# Varying a nanobody against bacterial thymidine kinase

Target, bacterial thymidine kinase: MAKLYFRHGTVGSAKTLNLLAVAHNYERQGKKIVVIKPGFDDRYGEKDVASRAGLTREAHMVIGDGGRIEIEDFEGVHCVLVDEVQFFHPQHIDQLRDVVDQKRVPVICYGLRSDFRTRLFPGSRRLLELADSIEEVKTTCHQCNSKAIFNLKSIGGVAYLDGPSQQVGGDESFQPVCSVHFTEQLSLESYEELGGRSGTSDSQREQDMELA

Starting nanobody (numbered sequentially, not by an antibody scheme): EVQLVESGGGLVQPGGSLRLSCAASGRTFILFNMAWYRQAPGKGRELVAGINTSGSTKYADSVKGRFTISRDNAKNTLYLQMNSLRPEDTAVYYCAALPRIIGNNRPPFSIAPIYWGQGTLVTVSS

Co-folded model of the target and the binder:
Amino acid sequence: MAKLYFRHGTVGSAKTLNLLAVAHNYERQGKKIVVIKPGFDDRYGEKDVASRAGLTREAHMVIGDGGRIEIEDFEGVHCVLVDEVQFFHPQHIDQLRDVVDQKRVPVICYGLRSDFRTRLFPGSRRLLELADSIEEVKTTCHQCNSKAIFNLKSIGGVAYLDGPSQQVGGDESFQPVCSVHFTEQLSLESYEELGGRSGTSDSQREQDMELA
Amino acid sequence: EVQLVESGGGLVQPGGSLRLSCAASGRTFILFNMAWYRQAPGKGRELVAGINTSGSTKYADSVKGRFTISRDNAKNTLYLQMNSLRPEDTAVYYCAALPRIIGNNRPPFSIAPIYWGQGTLVTVSS
């Protein structure tokens, strides 16, 4: 029975390695697979796909924002593998469900569950609504031995909740963390934004003592 | 993974003909747009001809009317028929595979290929 799968994990998990292992196993048996990745809008630049060259490697199809996933493209295909699925729009997930249901082809989607603000990506939300199987590719917190469930965004070593969820040039980095370490990093950064630096710390302690 | 192996290169006199072949193995050949590129001594690689998954073709202006690209999906083979060869056609010819890009307006064959063959030398001289 063909199923729609969602295999999610934080950054640094073995999602891509798992995808490649599945592709290898099908291909060794002489079976046909299709690898699909999302594309970004390229109306203005030849470089949109090129700037994502690492993301297009190992892909048969790259689906832009305005593209449709048509069931006719999967005739004779034994498995569809989707990477970076969180970046798809919900309608693309609906189209992948149609491939499973109408062509009886398993579709295995890999990607992140939550963005760095702990909210579901739209594609991931739709997969949680529609998938037959939801599996976690587990990893540990960067700072302890607990399971990581969130991706902490940092720039220059400072954690942030602002800015884009997509990877763009610059010093941005993402690390897998548990909920405790996610919260602790943002609490420190939030405190500093409220003017809680060393000079004001003494003044704030005096005020806090008066209010107690 | 896709492996591409070219054959059919060689020495030919001006005005002669050659047919290049590219055998593909690995991932499904019929899912890729395919192309021939060439690199003359001291120059960069340039697109010679491309053929998409539906059979639509594109040619460089310098080869239009003389070269014909074709694909045989049953044999997983790409071909380049080269007629009326000129000394300036002397180059190493490379087979290349490109992903399909769906839902944008990029010119055909405007992105870099993701798989390349090792190349086959074509020399046109008397």

Every structure and every change in binding described here came from prediction, not measurement.

## Round 1: p.Leu31Tyr and p.Pro99Gly

Together, p.Leu31Tyr in CDR1 and p.Pro99Gly in CDR3 were predicted to destabilize the complex, so the starting nanobody remained the working design. Binder Leu31 had rested against target Val34 and His60, while binder Pro99 grazed target Ala59 and His60. The variant could not be placed reliably on the target. Tyrosine may have been too bulky, or glycine may have loosened CDR3, but neither was tested alone.

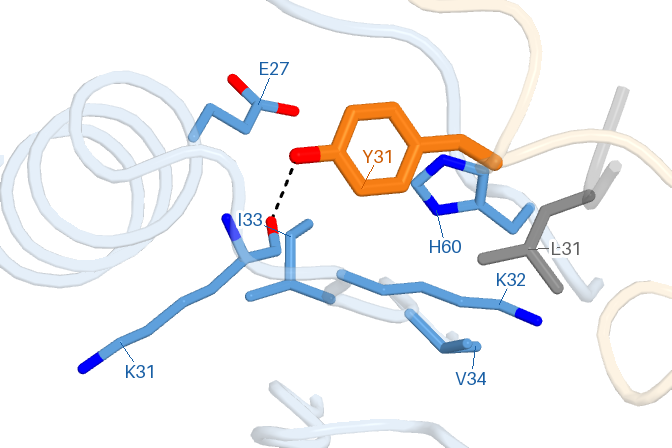
The p.Leu31Tyr site, with the old side chain in gray, the new one in orange and target residues, including Lys32, Val34 and His60, in blue. Only one of the repeated predictions is pictured each time, with dashes for its possible hydrogen bonds; the description keeps to bonds found in a majority of the models.

## Round 2: p.Arg27Tyr and p.Phe32Gln

The modelled interface held level with the CDR1 mutations p.Arg27Tyr and p.Phe32Gln, which were not kept. Binder Arg27 had formed salt bridges with target Glu27 and Glu58, whereas tyrosine only brushed target Lys32. Glutamine preserved the phenylalanine's contact with target His60 and added a hydrogen bond to its backbone. The nanobody also shifted, bringing its Ile114 and Tyr115 to that histidine, which may have offset the lost salt bridges.

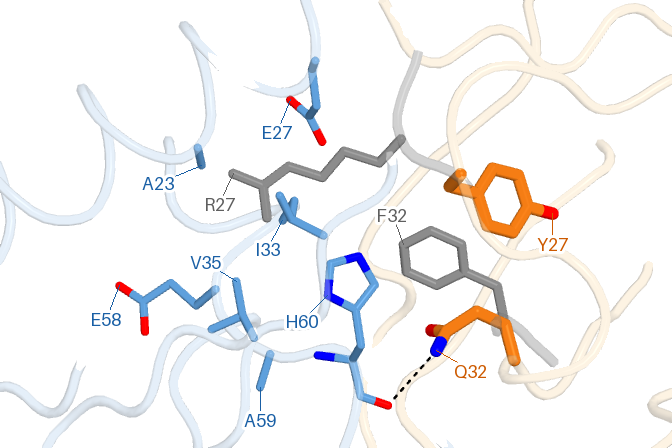
The p.Arg27Tyr and p.Phe32Gln sites with target Glu27, Glu58 and His60.

## Round 3: p.Thr28Asp and p.Ile102His

With p.Thr28Asp in CDR1 and p.Ile102His in CDR3, the modelled interface deteriorated, and the pair was dropped. Binder Thr28 had only skimmed target Lys32 and His60. Binder Ile102 was more deeply involved, pairing its backbone with target Val62 and Gly64 and laying its side chain on target Ile63. A polar ring may suit that hydrophobic strand poorly, though the variant gave no trustworthy structure in which to check.

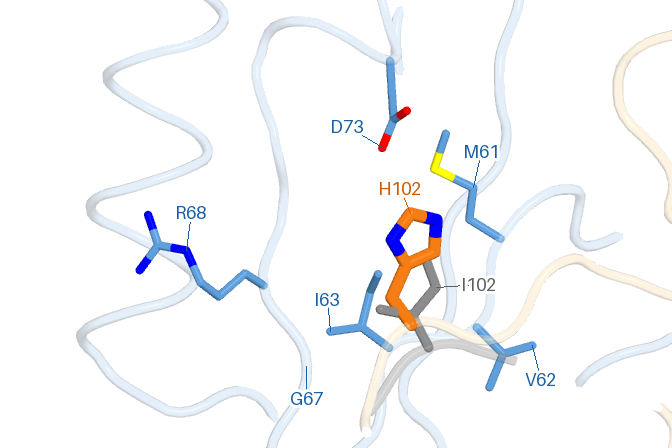
The p.Ile102His site with target Met61, Val62 and Ile63.

## Round 4: p.Thr28Ser and p.Ile111Gly

Combining p.Thr28Ser in CDR1 with p.Ile111Gly in CDR3 was predicted to destabilize the complex, and the working design stood. Binder Thr28 had touched the target only lightly, and binder Ile111 had no lasting contact, yet the variant's position became uncertain. The contacts do not explain this; a change in loop shape is one possibility.

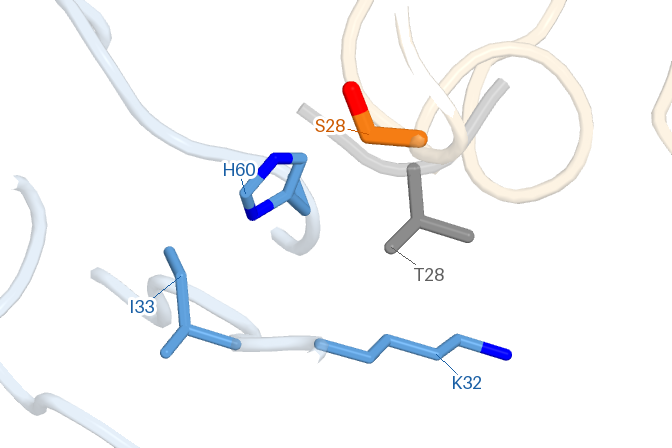
The p.Thr28Ser site with target Lys32, Ile33 and His60.

## Round 5: p.Pro99Leu and p.Asn104Thr

The CDR3 mutations p.Pro99Leu and p.Asn104Thr left predicted stability about the same and were set aside. Leucine sat more fully against target Ala59 and His60 than proline had, while threonine gave up the asparagine's contact with target Asp42. The gain and loss may have cancelled, or both may have mattered little.

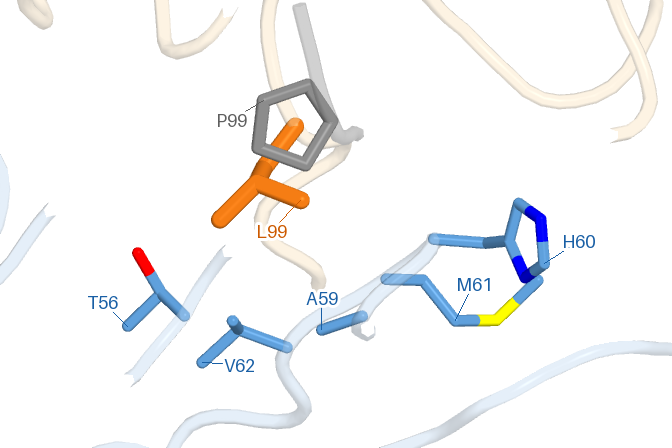
The p.Pro99Leu site with target Ala59, His60 and Val62.

## Round 6: p.Ile30Asp

On its own, p.Ile30Asp in CDR1 was predicted to stabilize the complex greatly, and the variant became the working design. Binder Ile30 had made no consistent contact, but aspartate formed a salt bridge with Lys32 on a target strand. Nearby, binder Arg27 gained packing and a hydrogen bond at the backbone of target Gly30, and binder Thr28 settled against target His60. Placing a negative charge beside the lysine probably turned an idle position into an anchor and helped seat the rest of CDR1.

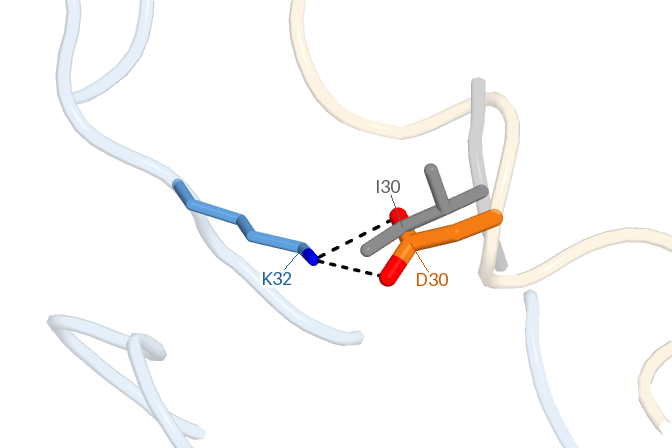
The p.Ile30Asp site with target Lys32.

## Round 7: p.Asp30Trp and p.Gly103Ser

The modelled interface deteriorated sharply under p.Asp30Trp in CDR1 and p.Gly103Ser in CDR3, so neither was retained. Tryptophan lay against target Lys32 and Val77 but had no charge to sustain the salt bridge, and binder Arg27 lost its hydrogen bond to target Gly30. Serine added packing against target Gly64 and a hydrogen bond to the backbone of target Asp65. These additions apparently could not replace the charge pair.

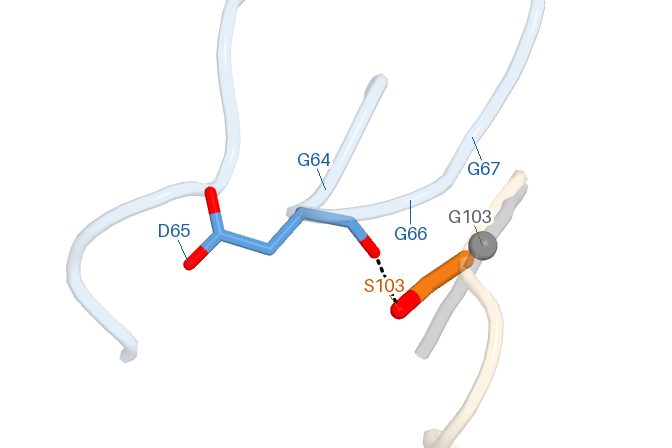
The p.Gly103Ser site with the target loop from Gly64 to Gly67.

## Round 8: p.Phe32Tyr and p.Gly103Asp

Predicted stability hardly moved with p.Phe32Tyr in CDR1 and p.Gly103Asp in CDR3, leaving the working design unchanged. Tyrosine leaned on target His60 as phenylalanine had, and aspartate met target Gly64 more closely than glycine. Elsewhere, binder Pro99 gained contact with target His60, while binder Arg27 let go of target Gly30. The histidine seemed to accept either aromatic ring.

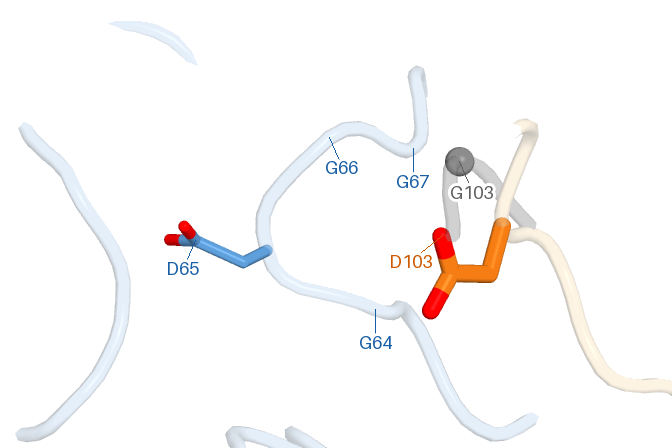
The p.Gly103Asp site with target Gly64, Asp65, Gly66 and Gly67.

## Round 9: p.Ile101Leu and p.Ile114Ala

With p.Ile101Leu and p.Ile114Ala, both in CDR3, the modelled interface improved, and the pair joined Asp30 in the working design. The partners stayed the same: binder residue 101 rested on target Val62, and binder residue 114 on target Glu58. Leucine may fit the valine better, or alanine may put less hydrophobic bulk beside the charged glutamate. The contacts do not reveal which mutation helped.

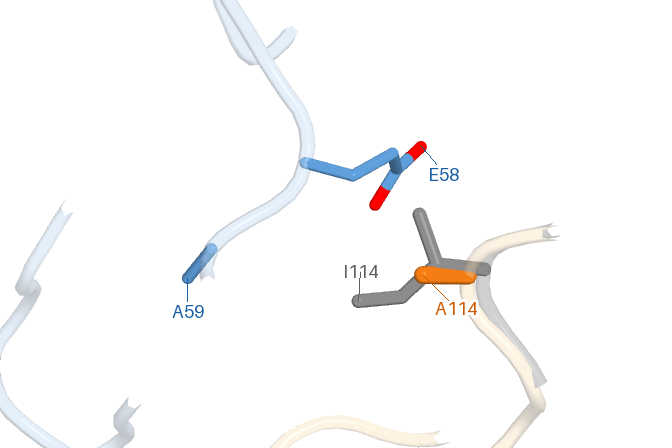
The p.Ile114Ala site with target Glu58 and Ala59.

## Round 10: p.Thr28His

The single CDR1 mutation p.Thr28His was predicted to destabilize the complex severely and was discarded. Threonine had simply rested on target His60. Histidine reached target Lys32 and Ile33 as well, and hydrogen-bonded to target Glu27 and the Ile33 backbone. This richer set of contacts does not account for the outcome. Burying a larger polar ring may have cost more than the new interactions returned.

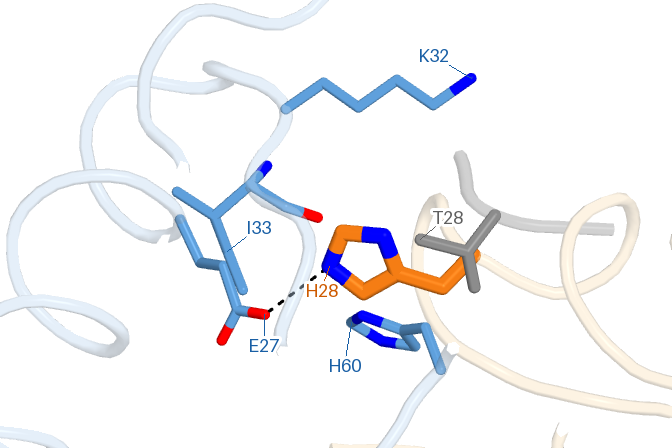
The p.Thr28His site with target Glu27, Lys32, Ile33 and His60.

## Round 11: p.Asn104Asp and p.Ala112Asp

Introducing p.Asn104Asp and p.Ala112Asp into CDR3 made little difference to the modelled interface, and neither went forward. Binder residue 104 traded a glancing contact with target Asp42 for one with target Val62. Binder residue 112, previously without a steady partner, just reached target Ala53 and Thr56. Neither new charge formed a salt bridge, consistent with the flat result.

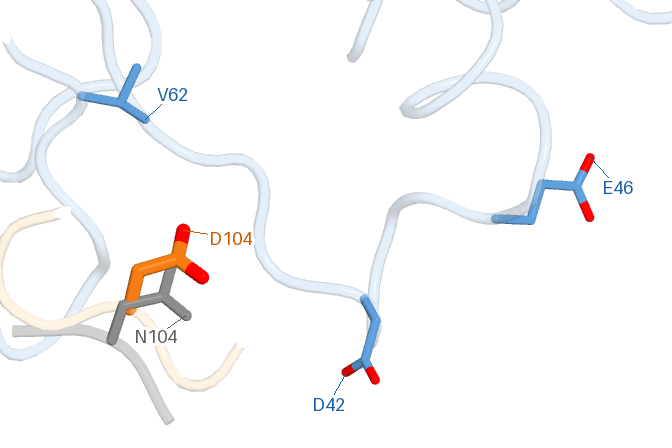
The p.Asn104Asp site with target Asp42, Glu46 and Val62.

## Round 12: p.Asn104Ser

Tested alone, p.Asn104Ser in CDR3 was predicted to be roughly neutral and was not adopted. Where asparagine had grazed target Asp42, serine hydrogen-bonded to target Asp41, and binder Ile111 came to rest on target Val62. A hydrogen bond at the rim of an interface often just replaces one to water, which may be why this brought no clear benefit.

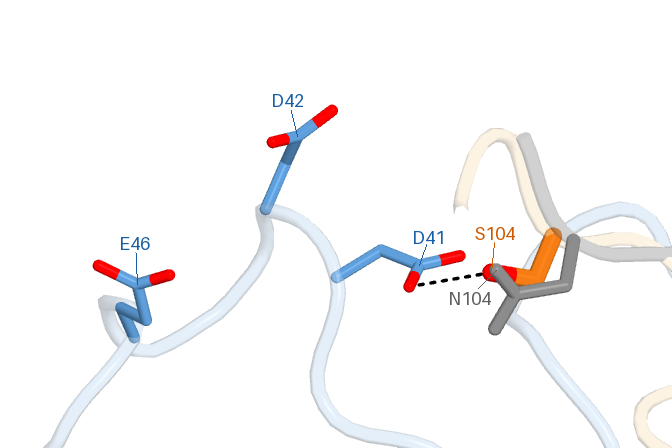
The p.Asn104Ser site with target Asp41, Asp42 and Glu46.

## Round 13: p.Arg27Glu and p.Asp30Gln

After p.Arg27Glu and p.Asp30Gln in CDR1, the modelled interface deteriorated greatly, and both were rejected. The new glutamate formed a salt bridge with target Arg57 and a hydrogen bond with target His60, but it lost the arginine's bond to target Gly30 and sat near the like charge of target Glu27. Glutamine kept only a faint contact with target Lys32 in place of the salt bridge. Repulsion and the broken charge pair could both have contributed.

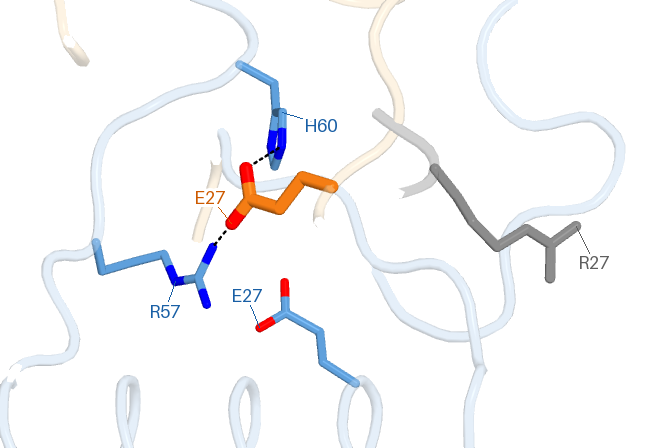
The p.Arg27Glu site with target Glu27, Arg57 and His60, with the old binder laid onto the new pose.

## Round 14: p.Asp30Ser and p.Leu101Ile

Pairing p.Asp30Ser in CDR1 with the CDR3 reversion p.Leu101Ile was predicted to destabilize the complex strongly, so the working design was retained. Isoleucine still lay against target Val62, but serine had no stable contact with the target. Hydrogen bonds from binder Glu1 to target Glu27 and from binder Arg27 to target Gly30 also disappeared. Losing the salt bridge to target Lys32 seems the likelier cause, although the reversion may have added to it.

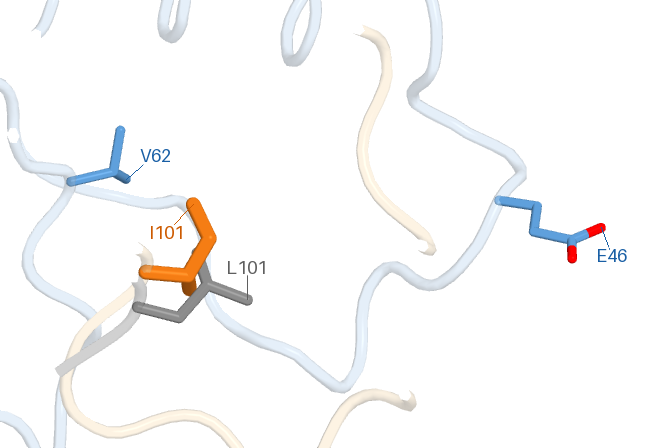
The p.Leu101Ile site with target Glu46 and Val62.

## Round 15: p.Gly103Asp and p.Asn104Asp

The modelled interface was about as good with p.Gly103Asp and p.Asn104Asp in CDR3 as without them, and they were left out. The nanobody shifted, with its Asp103 against target Gly64 and its Asp104 losing the asparagine's light contact with target Asp42. This stretch of CDR3 again appeared tolerant of substitution.

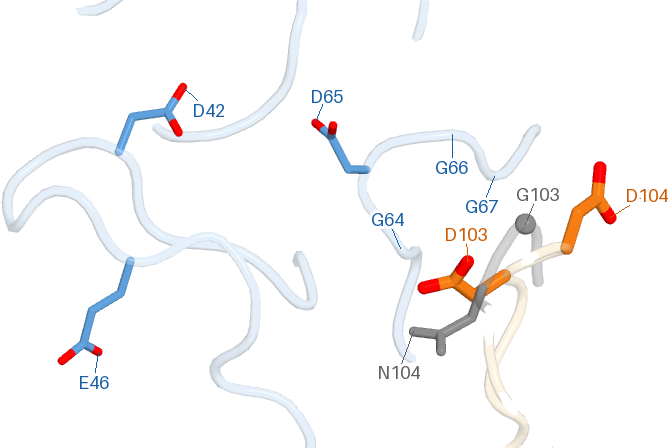
The p.Gly103Asp and p.Asn104Asp sites with target Asp42, Glu46, Gly64 and Asp65.

## Round 16: p.Asp30Glu and p.Arg100Tyr

The mutations p.Asp30Glu in CDR1 and p.Arg100Tyr in CDR3 were predicted to destabilize the complex substantially and went no further. Binder Arg100 had paired its backbone with target His60 and Val62 while forming a salt bridge with Asp73 on a target helix. Tyrosine cannot supply that charge, and glutamate, though still acidic, may be too long to meet target Lys32 as aspartate did. No dependable binding arrangement emerged to distinguish these ideas.

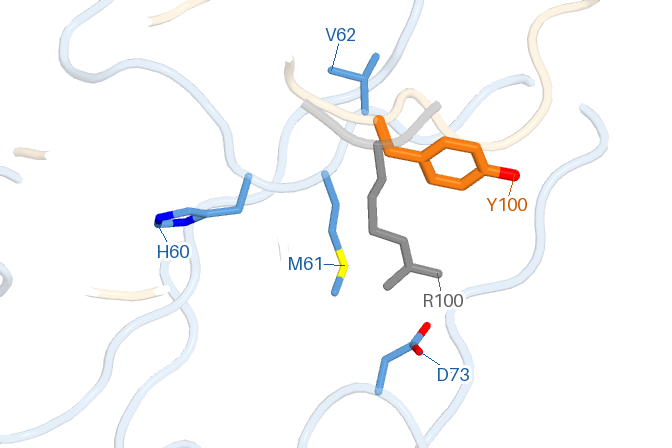
The p.Arg100Tyr site with target His60, Val62 and Asp73, with the variant laid onto the earlier design's pose.

## Round 17: p.Pro99Asn and p.Arg100Asn

With p.Pro99Asn and p.Arg100Asn in CDR3, the modelled interface deteriorated steeply, and the variant was dropped. Binder Pro99 had been nestled against target Ala59 and Val62, next to the arginine that bridged to target Asp73. The variant's placement was too uncertain to read contacts from. Removing both proline's rigidity and arginine's charge may have unsettled the segment that pairs with the target backbone.

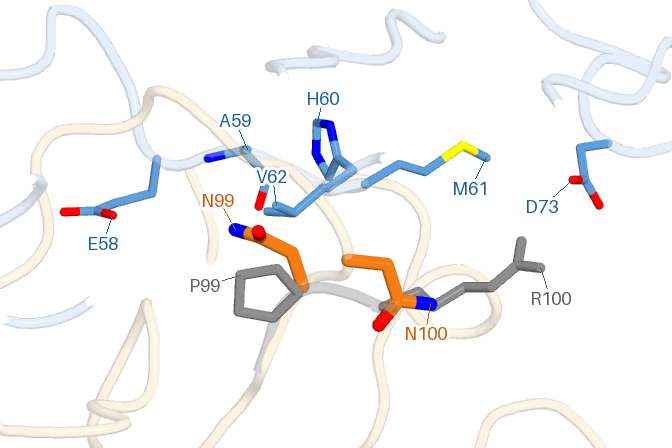
The p.Pro99Asn and p.Arg100Asn sites with target Ala59, His60, Val62 and Asp73, with the variant laid onto the earlier design's pose.

## Round 18: p.Arg106Asn and p.Ala112Arg

The modelled interface improved with p.Arg106Asn and p.Ala112Arg in CDR3, and both entered the working design. Binder Arg106 had lain against target Asp42, whereas asparagine had no regular partner. Binder residue 112 made no persistent contact before or after. Direct contacts therefore do not explain the gain, and neither mutation can be credited alone.

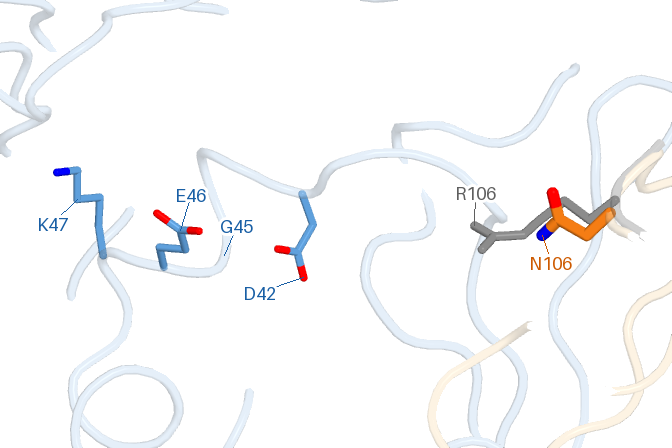
The p.Arg106Asn site with target Asp42, Gly45, Glu46 and Lys47.

## The final design

The best design overall carried p.Ile30Asp, p.Ile101Leu, p.Arg106Asn, p.Ala112Arg and p.Ile114Ala. Its interface was modelled with confidence, and its complex was predicted to be far more stable than the starting one.

Final nanobody: EVQLVESGGGLVQPGGSLRLSCAASGRTFDLFNMAWYRQAPGKGRELVAGINTSGSTKYADSVKGRFTISRDNAKNTLYLQMNSLRPEDTAVYYCAALPRLIGNNNPPFSIRPAYWGQGTLVTVSS

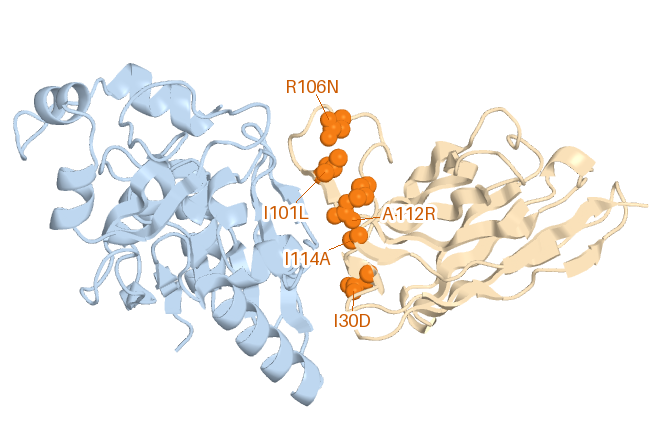
The whole final complex, with the target in pale blue, the binder in pale orange and side chains that differ from the start as orange spheres.

## What this target wants from a binder

The predictions most clearly favored aspartate at binder position 30, opposite target Lys32. It brought a large gain alone, and every variant that replaced it fared far worse, although each also carried a second mutation. Around it, the favored CDR1 gathered Thr28, Leu31 and Phe32 against target His60. Position 32 also accepted tyrosine or glutamine in paired mutations.

In CDR3, the models favored backbone pairing along target His60, Val62 and Gly64. That segment of the binder had proline at 99, a positive arginine at 100 for target Asp73, and hydrophobic side chains at 101 and 102 for target Val62 and Ile63. Binder Leu101 with Ala114, and Asn106 with Arg112, were favored as pairs, while substitutions at 103 and 104 offered no clear gain.

The predictions argued against removing the charges at binder positions 30 and 100, placing histidine at 28 and, less certainly, introducing rings at 31 or 102 or an acid beside target Glu27. Extra contacts alone were a poor guide to predicted stability.